# Editing a nanobody against a bacterial gamma-butyrobetaine hydroxylase-like domain

The target is a bacterial gamma-butyrobetaine hydroxylase-like N-terminal domain-containing protein.

Target sequence: MDHFPTKISANRTNRILTIEWDDGHVSQYPFGLLRAACPCASCRGGHEYMRSEPDEEVFEVNLPESPATRMKKLEAVGSYAITIEWEDGHHFGIFNWHYLRKLCPCEICRPSK

Starting nanobody, numbered sequentially rather than by an antibody scheme: QVQLVESGGGLVQPGGSLRLSCAASGFTFSVSVMNWVRQPPGKGLEWVSGIRPKRDKTTYADSVEGRFTIIRDNDKKMVYLQMTSLKTEDTAVYYCARYLITIDGQESDHEGQGTQVTVSS

A model of the two together, with the target as the first chain:
């Protein structure tokens, strides 16, 4: 089932990206999670790799505060995604809505156990 | 260059109706989600309604559901907001947008000048 955002808000003090979705769900993403889950080829370790869903391993890694996890820019990519530029200059990841919804770390979207 | 030009605002009495229009250019309109957002006097932007590219999914804020209808015309690159049963709390500048993005609470990128709707006795 496809979901579309209605509002996308970054808070750089709290280091959280919030997405309100058109089904009423709200996702909150720590910046460390977003950087660990960057879907670009260089972050995934292979030029031929394109994944539509995040690896489960990214939820076990919460990268600490550093230039690699400080958000510099947040921009729309057409009507289907956002891109994030980090203060270390990395800006190649395209986070489409399907990927972001699967990345939601909340208890409902990612139950523990 | 992306351009969104809103029109159709005006002064109406409570219970009245109004139809807003948005002319879009500078991007591939037919694959874009389109939204209406509004800015009430002295307040920040709030989302009103959205419509998916295929027109098969429309969404509304609770405060306007049942009273407002969002419509798109992909051939003309137009989005409309049909407003009925208008209330004084609907008074705002209305903007069309692809989505609402903010950083640190800063209201971003409404790309047009908006159109004023005033609902007053």
């Amino acid at each position: 089932m496809d979901h579309f955002p209605t509002k996308i808000s970054a808070n750089r003090t709290n280091r959280i990206l919030t997405i309100e979705w058109d089904d009423g769900h709200v996702s909150q993403y720590p910046f460390g999670l977003l950087r660990a889950a960057c879907p670009c080829a260089s972050c995934r370790g292979g030029h031929e790799y394109m994944r539509s869903e995040p690896d489960e391993e990214v939820f076990e890694v919460n990268l600490p505060e550093s230039p690699a996890t400080r958000m510099k820019k947040l921009e729309a990519v057409g009507s289907y995604a956002i891109t994030i530029e980090w203060e270390d200059g990395h800006h190649f990841g395209i986070f489409n809505w399907h990927y972001l919804r699967k990345l939601c770390p909340c208890e409902i979207c990612r139950p523990s156990k | 260059q992306v351009q969104l030009v809103e029109s159709g605002g005006g002064l109406v009495q409570p219970g009245g109706s109004l139809r807003l229009s948005c002319a879009a250019s500078g991007f591939t309109f037919s694959v874009s989600v389109m939204n209406w957002v509004r800015q009430p006097p002295g307040k920040g932007l709030e989302w009103v309604s959205g419509i998916r590219p295929k027109r098969d999914k429309t969404t509304y804020a609770d405060s306007v559901e049942g009273r407002f209808t969002i419509i798109r015309d992909n051939d003309k690159k137009m989005v409309y907001l049909q407003m009925t049963s208008l209330k004084t709390e609907d008074t705002a500048v209305y903007y069309c947008a692809r989505y609402l993005i903010t950083i640190d609470g800063q209201e971003s990128d409404h790309e047009g000048q908006g159109t004023q709707v005033t609902v007053s006795s």

Every structure and outcome here comes from comparing computer predictions of the complex, and none is measured.

## Round 1

Do V33A, R52N and E107P leave predicted binding intact?

Yes, essentially untouched, and the starting design remains the incumbent, the best so far. Binder V33 and R52 both lean on target F4, and R52 also forms a salt bridge to target D22 and a hydrogen bond to the target backbone at D2. Their replacements keep none of this, and position 107 has no lasting partner either way. The contacts do not explain why so little changes, though the edits may offset one another.

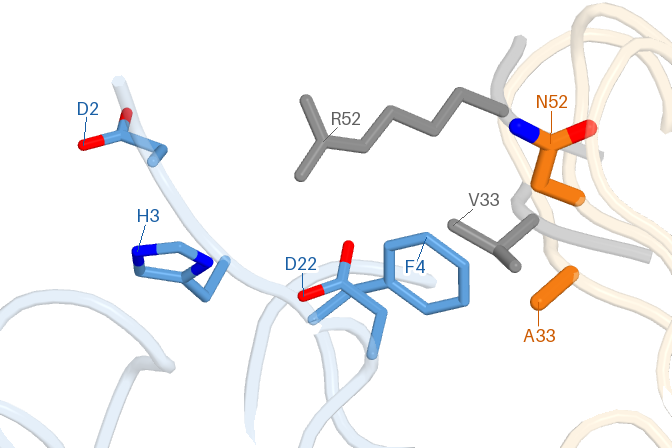
R52N and V33A beside target D2, H3, F4 and D22, with old side chains gray, new ones orange and target residues blue. Here and below, any dashes link polar atoms that lie close in one sampled model; only those that persist from model to model count as bonds in the text.

## Round 2

If we make Y99A and D104P, do we lose predicted affinity?

Yes, it falls, and both edits are dropped. Binder Y99 rests against target A76, S79 and W97, while binder D104 pairs with the target backbone at A10 and forms a salt bridge to target R12. The variant cannot be placed reliably. Alanine removes the ring, and proline removes both a charge and a backbone hydrogen-bond donor, so either could be responsible.

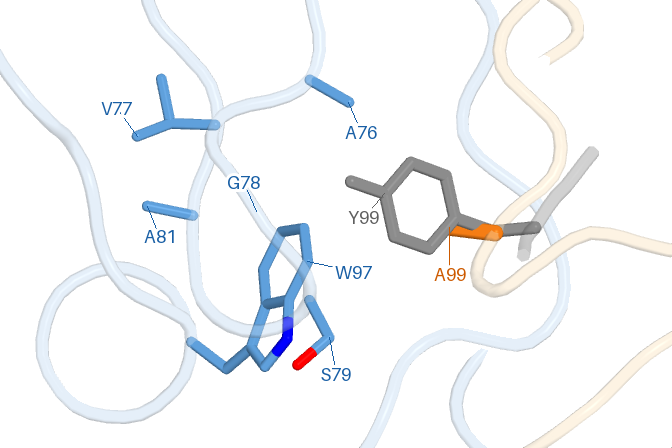
Y99A among target A76, G78, S79 and W97.

## Round 3

Are S32H and T102Y expected to increase affinity for the target?

No; a decrease is expected, and the incumbent stays. Binder S32 only grazes target S79, and binder T102 makes backbone hydrogen bonds with target I8 and A10, as neighboring strands do in a sheet. The variant's position is uncertain. Either larger side chain might crowd its surroundings, but their effects cannot be separated.

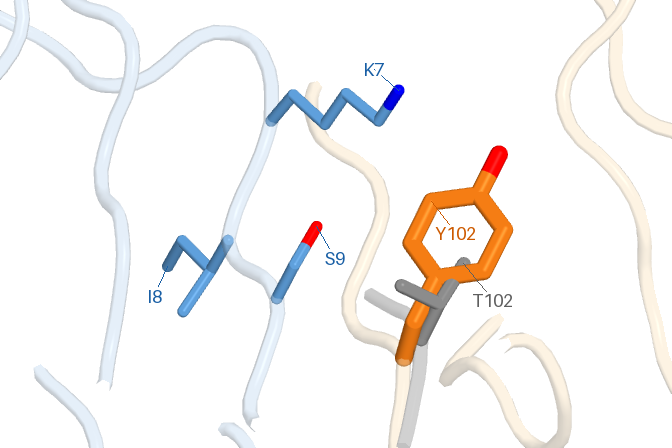
T102Y alongside target K7, I8 and S9.

## Round 4

Would Y99F and D109I hurt how this binder is predicted to stick?

No, they should help, actually, and both are carried forward. Without the hydroxyl, binder F99 gives up a hydrogen bond to the target backbone at G78. It keeps target A76, S79 and W97 and adds I8, which binder I101 stops touching. Position 109 has no steady partner before or after. A plain ring may suit this largely nonpolar patch, although removing the charge at 109 could also matter.

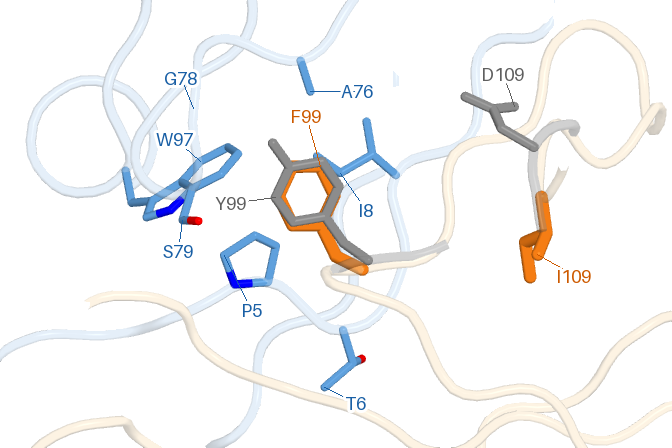
Y99F and D109I, shown with target I8, A76, G78, S79 and W97.

## Round 5

Is modelled binding worse or better with S32T, I101L and S108L?

Better, and all three join the incumbent. Binder L101 retains target L74 and A76 and also reaches I8 and E75. Binder L108 meets target L74, which the serine did not, and T32 rests against target S79 where S32 made a hydrogen bond. Binder I103 meanwhile shifts from target L74 to M71. Fuller nonpolar cover of the target's strands is a plausible cause, with no single edit proven responsible.

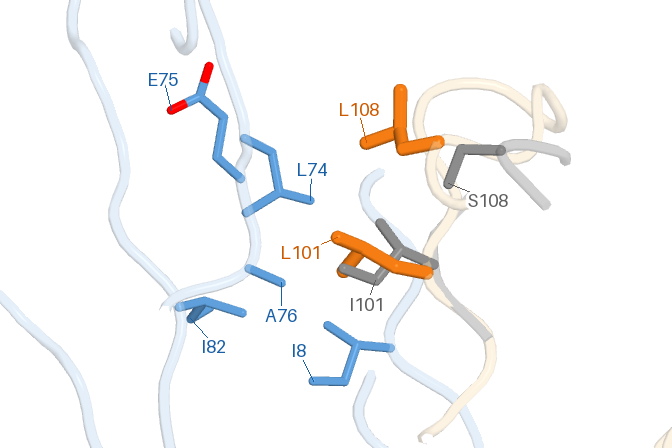
I101L and S108L with target I8, L74, E75, A76 and I82.

## Round 6

Do T59I and L101N leave predicted binding intact?

No, they impair it severely, and neither is kept. In the incumbent, binder T59 touches target D22, and L101 lies across target I8, L74, E75 and A76. No dependable arrangement emerges for the variant. A polar amide would probably sit poorly in that greasy patch, but isoleucine beside an acid may contribute too.

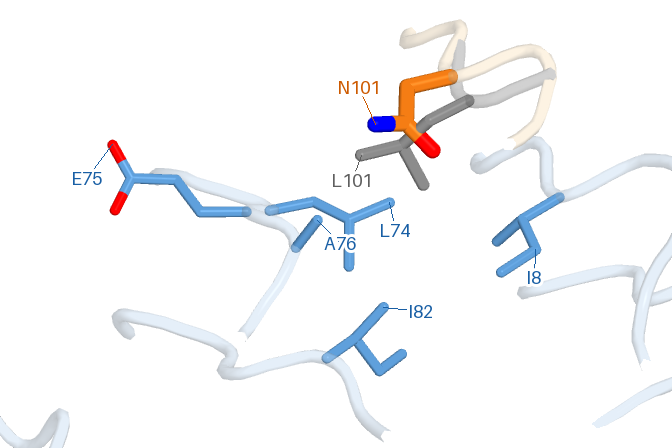
L101N facing target I8, L74, E75, A76 and I82.

## Round 7

If we make N35D and T59E, do we lose computed affinity?

Yes, it falls sharply, so the incumbent stands. Binder D35 skims target T6, much as the asparagine did, while E59 has only a glancing contact with target D22, against which the threonine was seated. Elsewhere, binder W47, R52 and R98 lose their contacts with target T6, F4 and S79, respectively. Repulsion from target D22 is one possible cause, and the cost of partly burying a charge at 35 is another.

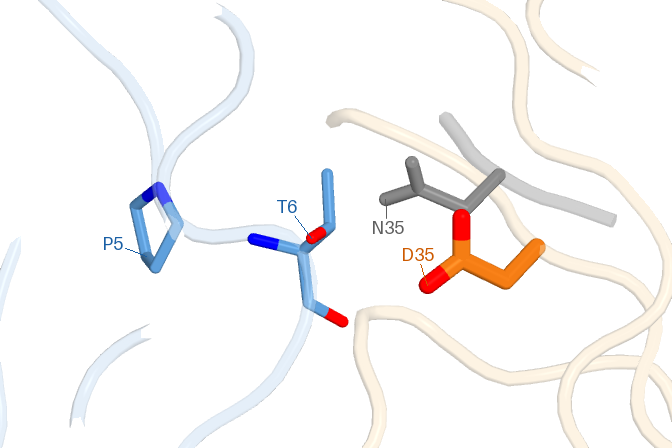
N35D near target P5 and T6.

## Round 8

Is I103D expected to increase the binder's affinity?

No; a large decrease is expected, and the edit is discarded. Binder I103 nestles against target R12 and M71, whereas the aspartate variant has no trustworthy placement. This edit comes alone, so the loss belongs to it. An acid near arginine might look attractive, but the site probably calls for nonpolar contact with the methionine and the arginine's carbon chain.

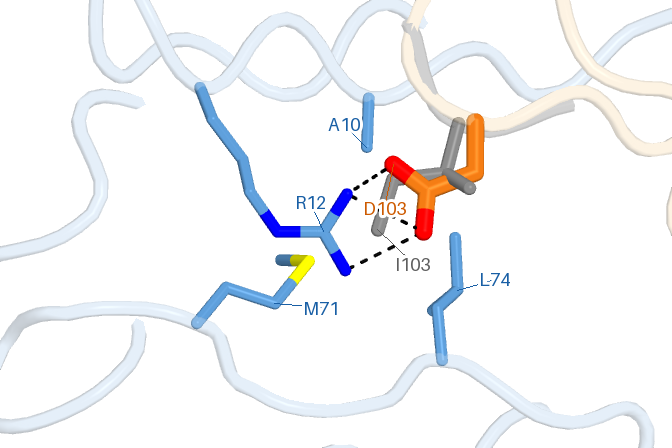
I103D with target A10, R12, M71 and L74.

## Round 9

Would N35P and D104A hurt the binder's modelled grip?

Yes, they are predicted to hurt badly, and both are dropped. Binder N35 only brushes target P5 and T6, while binder D104 holds target A10 and R12. How the variant sits is unresolved. Alanine can still make backbone hydrogen bonds but cannot form the salt bridge, and proline at 35 may distort a strand of the nanobody itself.

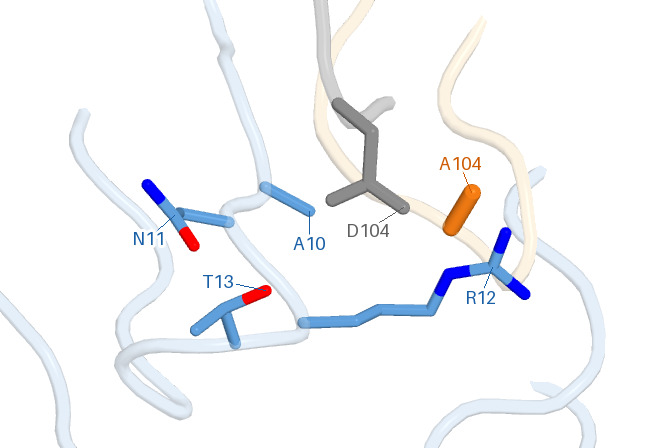
D104A, overlaid on the earlier design's pose, beside target A10, N11, R12 and T13.

## Round 10

Is predicted binding worse or better with F99Y and L101I?

Much worse, so F99 and L101 stay. Both edits restore starting residues. Binder Y99 keeps target I8 and W97, adds A76 and regains its hydrogen bond to G78. Binder I101 keeps target I8, L74 and A76 but misses E75, and binder R98 loses its hydrogen bond to target S79. These modest shifts hardly explain so large a drop, though the exact shape of the pair may matter.

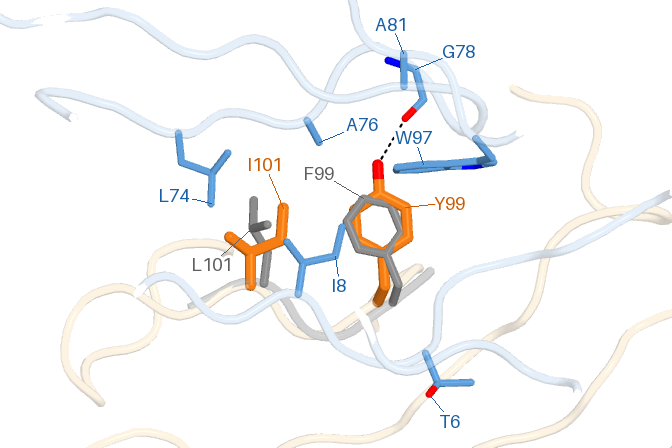
F99Y and L101I with target I8, L74, A76, G78 and W97.

## Round 11

Does V33A on its own leave computed binding intact?

Yes, and it improves it, so A33 enters the incumbent. Alanine still touches target F4, as valine did, and binder P53 now reaches that ring too. The smaller side chain seems to let the ring settle closer. Such a benefit might have masked a cost from the other edits in round 1, although the surrounding sequence differs.

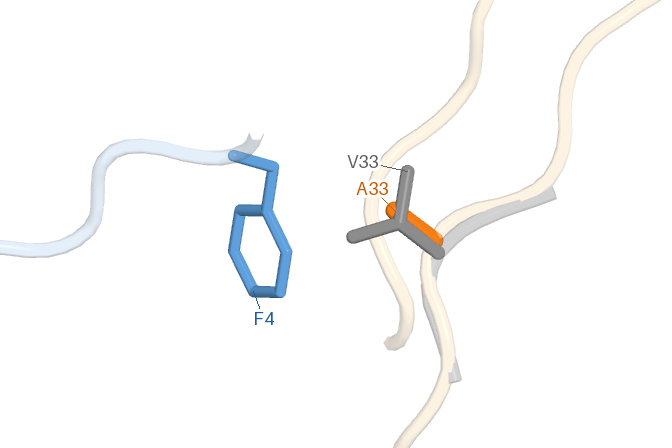
V33A next to target F4.

## Round 12

If we make T32S and R55G, do we lose predicted affinity?

No, we gain it, and both edits are kept. Binder S32 preserves the hydrogen bond that T32 now makes to target S79, while shedding the threonine's additional packing. Neither arginine nor glycine at 55 has a steady target partner. The contacts leave the gain unexplained; glycine may change how its loop bends.

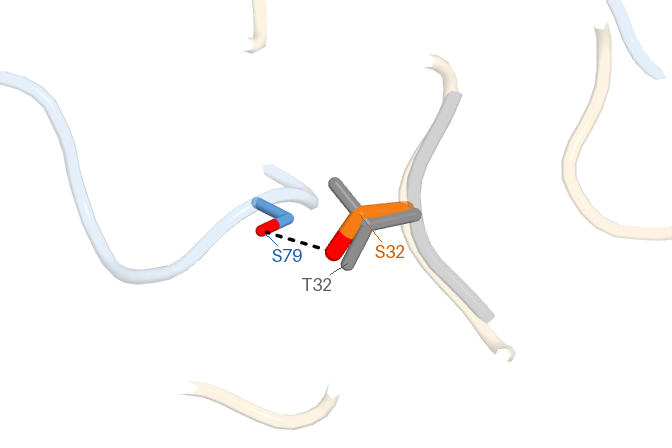
T32S beside target S79.

## Round 13

Are R52M and L100Y expected to increase affinity?

No; a steep decrease is expected, and the incumbent is unchanged. Binder R52 engages target D2, F4 and D22, while binder L100 lies against target K7 and pairs with the target backbone at T6 and I8. The variant finds no convincing position. Methionine cannot form the salt bridge, but its loss is tolerated in round 1. That casts some suspicion on the bulky tyrosine, without isolating it.

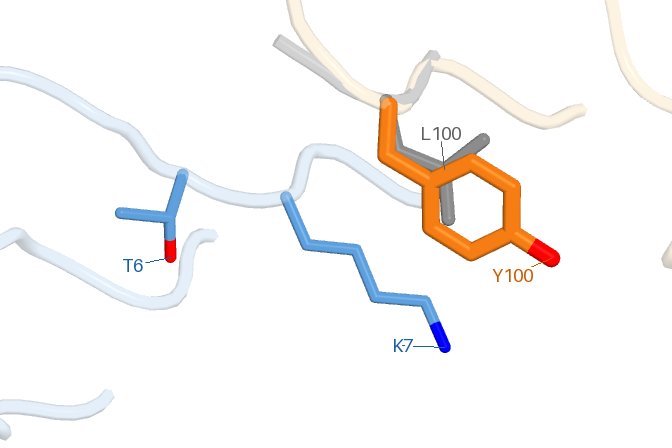
L100Y alongside target T6 and K7.

## Round 14

Would F99R hurt how the binder is expected to stick?

Yes, it is predicted to hurt, and F99 is retained. The phenylalanine fits against target T6, I8 and W97, whereas arginine offers only a hydrogen bond to the target backbone at G78. Binder L101, I103 and L108 also let go of target E75, M71 and L74, respectively. As the tyrosine comparisons suggest, nonpolar fit appears to be worth more here than that hydrogen bond.

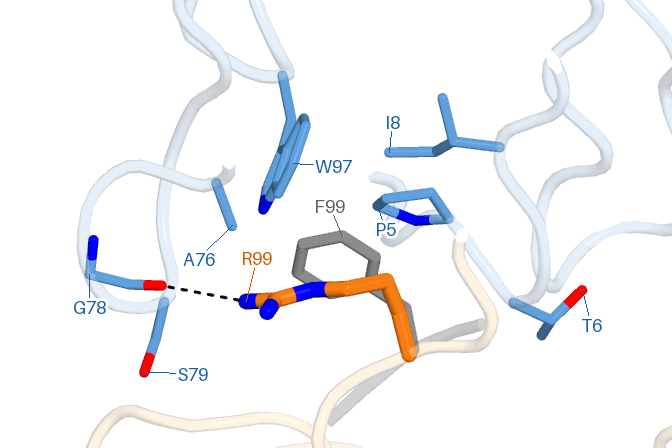
F99R among target T6, I8, A76, G78 and W97.

## Round 15

Is modelled binding worse or better with T59N?

Neither; it is about unchanged, and T59 stays. By now the binder's threonine only just reaches target D22, while asparagine presses against that residue and hydrogen-bonds to its backbone. The added contact brings no clear benefit, perhaps because it merely replaces bonds to water.

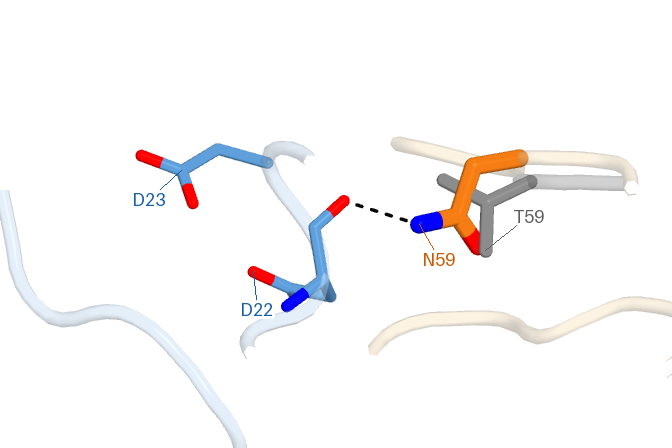
T59N near target D22 and D23.

## Round 16

Do S32F and D104I leave predicted binding intact?

No, they greatly impair it, and both are rejected. Phenylalanine lacks the hydroxyl that binder S32 can offer target S79, and isoleucine cannot replace the salt bridge from binder D104 to target R12. The variant's placement is too uncertain to read. Every replacement of D104 accompanies a predicted loss, but always alongside another edit, so the need for its charge remains an inference.

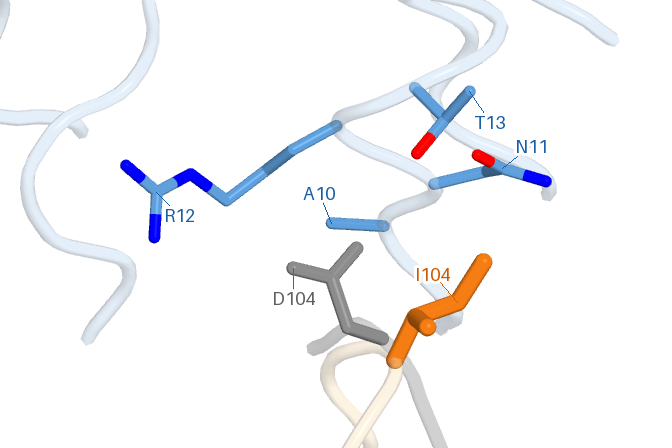
D104I with target A10, N11, R12 and T13.

## Round 17

If we make A33L and L108R, do we lose modelled affinity?

Yes, it falls a long way, and the incumbent holds. Binder L33 still touches target F4, but R108 loses the leucine's contact with target L74, and binder I103 moves from target M71 to L74. Crowding at 33 would fit the benefit of alanine over valine, though putting a charge at 108 may also be costly.

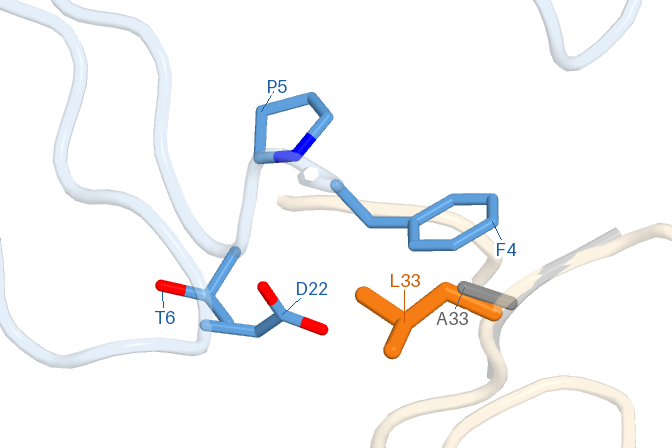
A33L beside target F4, P5, T6 and D22.

## Round 18

Is R98L expected to increase affinity for the target?

No; no real change is expected, and R98 remains. Leucine trades the arginine's hydrogen bonds to target G78 and S79 for simple packing against S79. Binder F99 picks up target P5, while binder L101, I103 and L108 lose target E75, M71 and L74. Those same losses occur in round 14, which suggests that the drop there owes more to the missing ring.

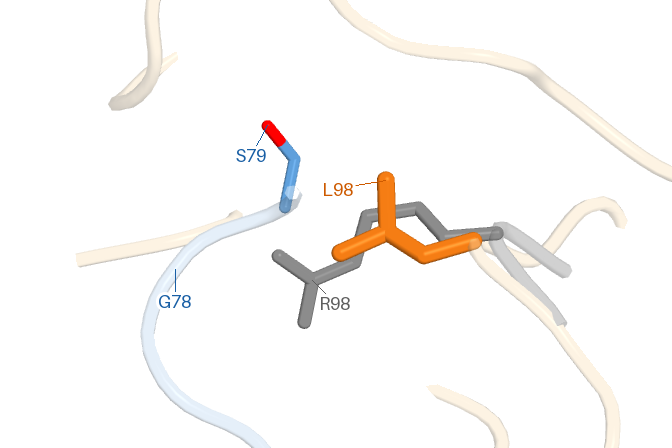
R98L next to target G78 and S79.

## The best design

The overall best is the incumbent from round 12, predicted to bind far better than the start, with a confidently modelled interface. It carries V33A, R55G, Y99F, I101L, S108L and D109I, and position 32 is back to serine.

Final sequence: QVQLVESGGGLVQPGGSLRLSCAASGFTFSVSAMNWVRQPPGKGLEWVSGIRPKGDKTTYADSVEGRFTIIRDNDKKMVYLQMTSLKTEDTAVYYCARFLLTIDGQELIHEGQGTQVTVSS

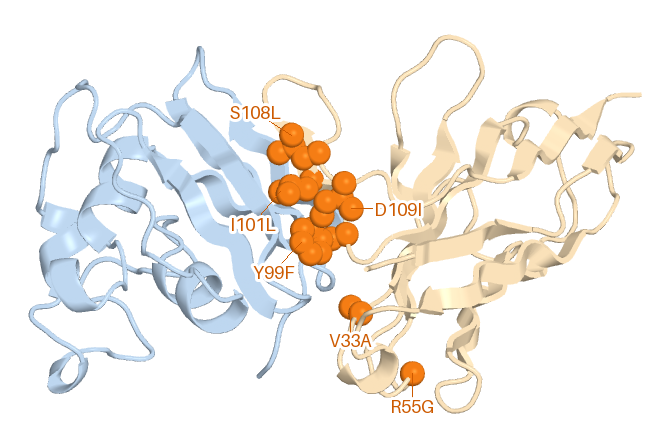
The whole final complex, with the target pale blue, the binder pale orange and side chains that differ from the start as orange spheres.

## What does this target want from a binder?

The predictions favor a binder loop that pairs like a strand with the target, running the backbones of L100, T102 and D104 along target T6, I8 and A10. Nonpolar side chains are interleaved with them: phenylalanine at 99 against target I8 and W97, leucine at 101 against target I8 and L74, and isoleucine at 103 against target R12 and M71. Aspartate at 104 for target R12 and leucine at 108 for target L74 also look useful, though neither is tested alone.

Around target F4, the predictions favor a small alanine at binder position 33, with R52 and P53 also touching the ring. Serine or threonine at 32 suits target S79. There is some freedom at 59 and 98, which accept asparagine and leucine, respectively.

The clearest things to avoid are charges in the nonpolar positions, namely arginine at 99 and especially aspartate at 103. Combined edits also argue, less directly, against bulky rings at 32, 100 and 102, leucine at 33, a polar residue at 101, acids at 35 and 59, proline at 35, arginine at 108 and replacing D104. An extra hydrogen bond alone is no reason to expect tighter binding.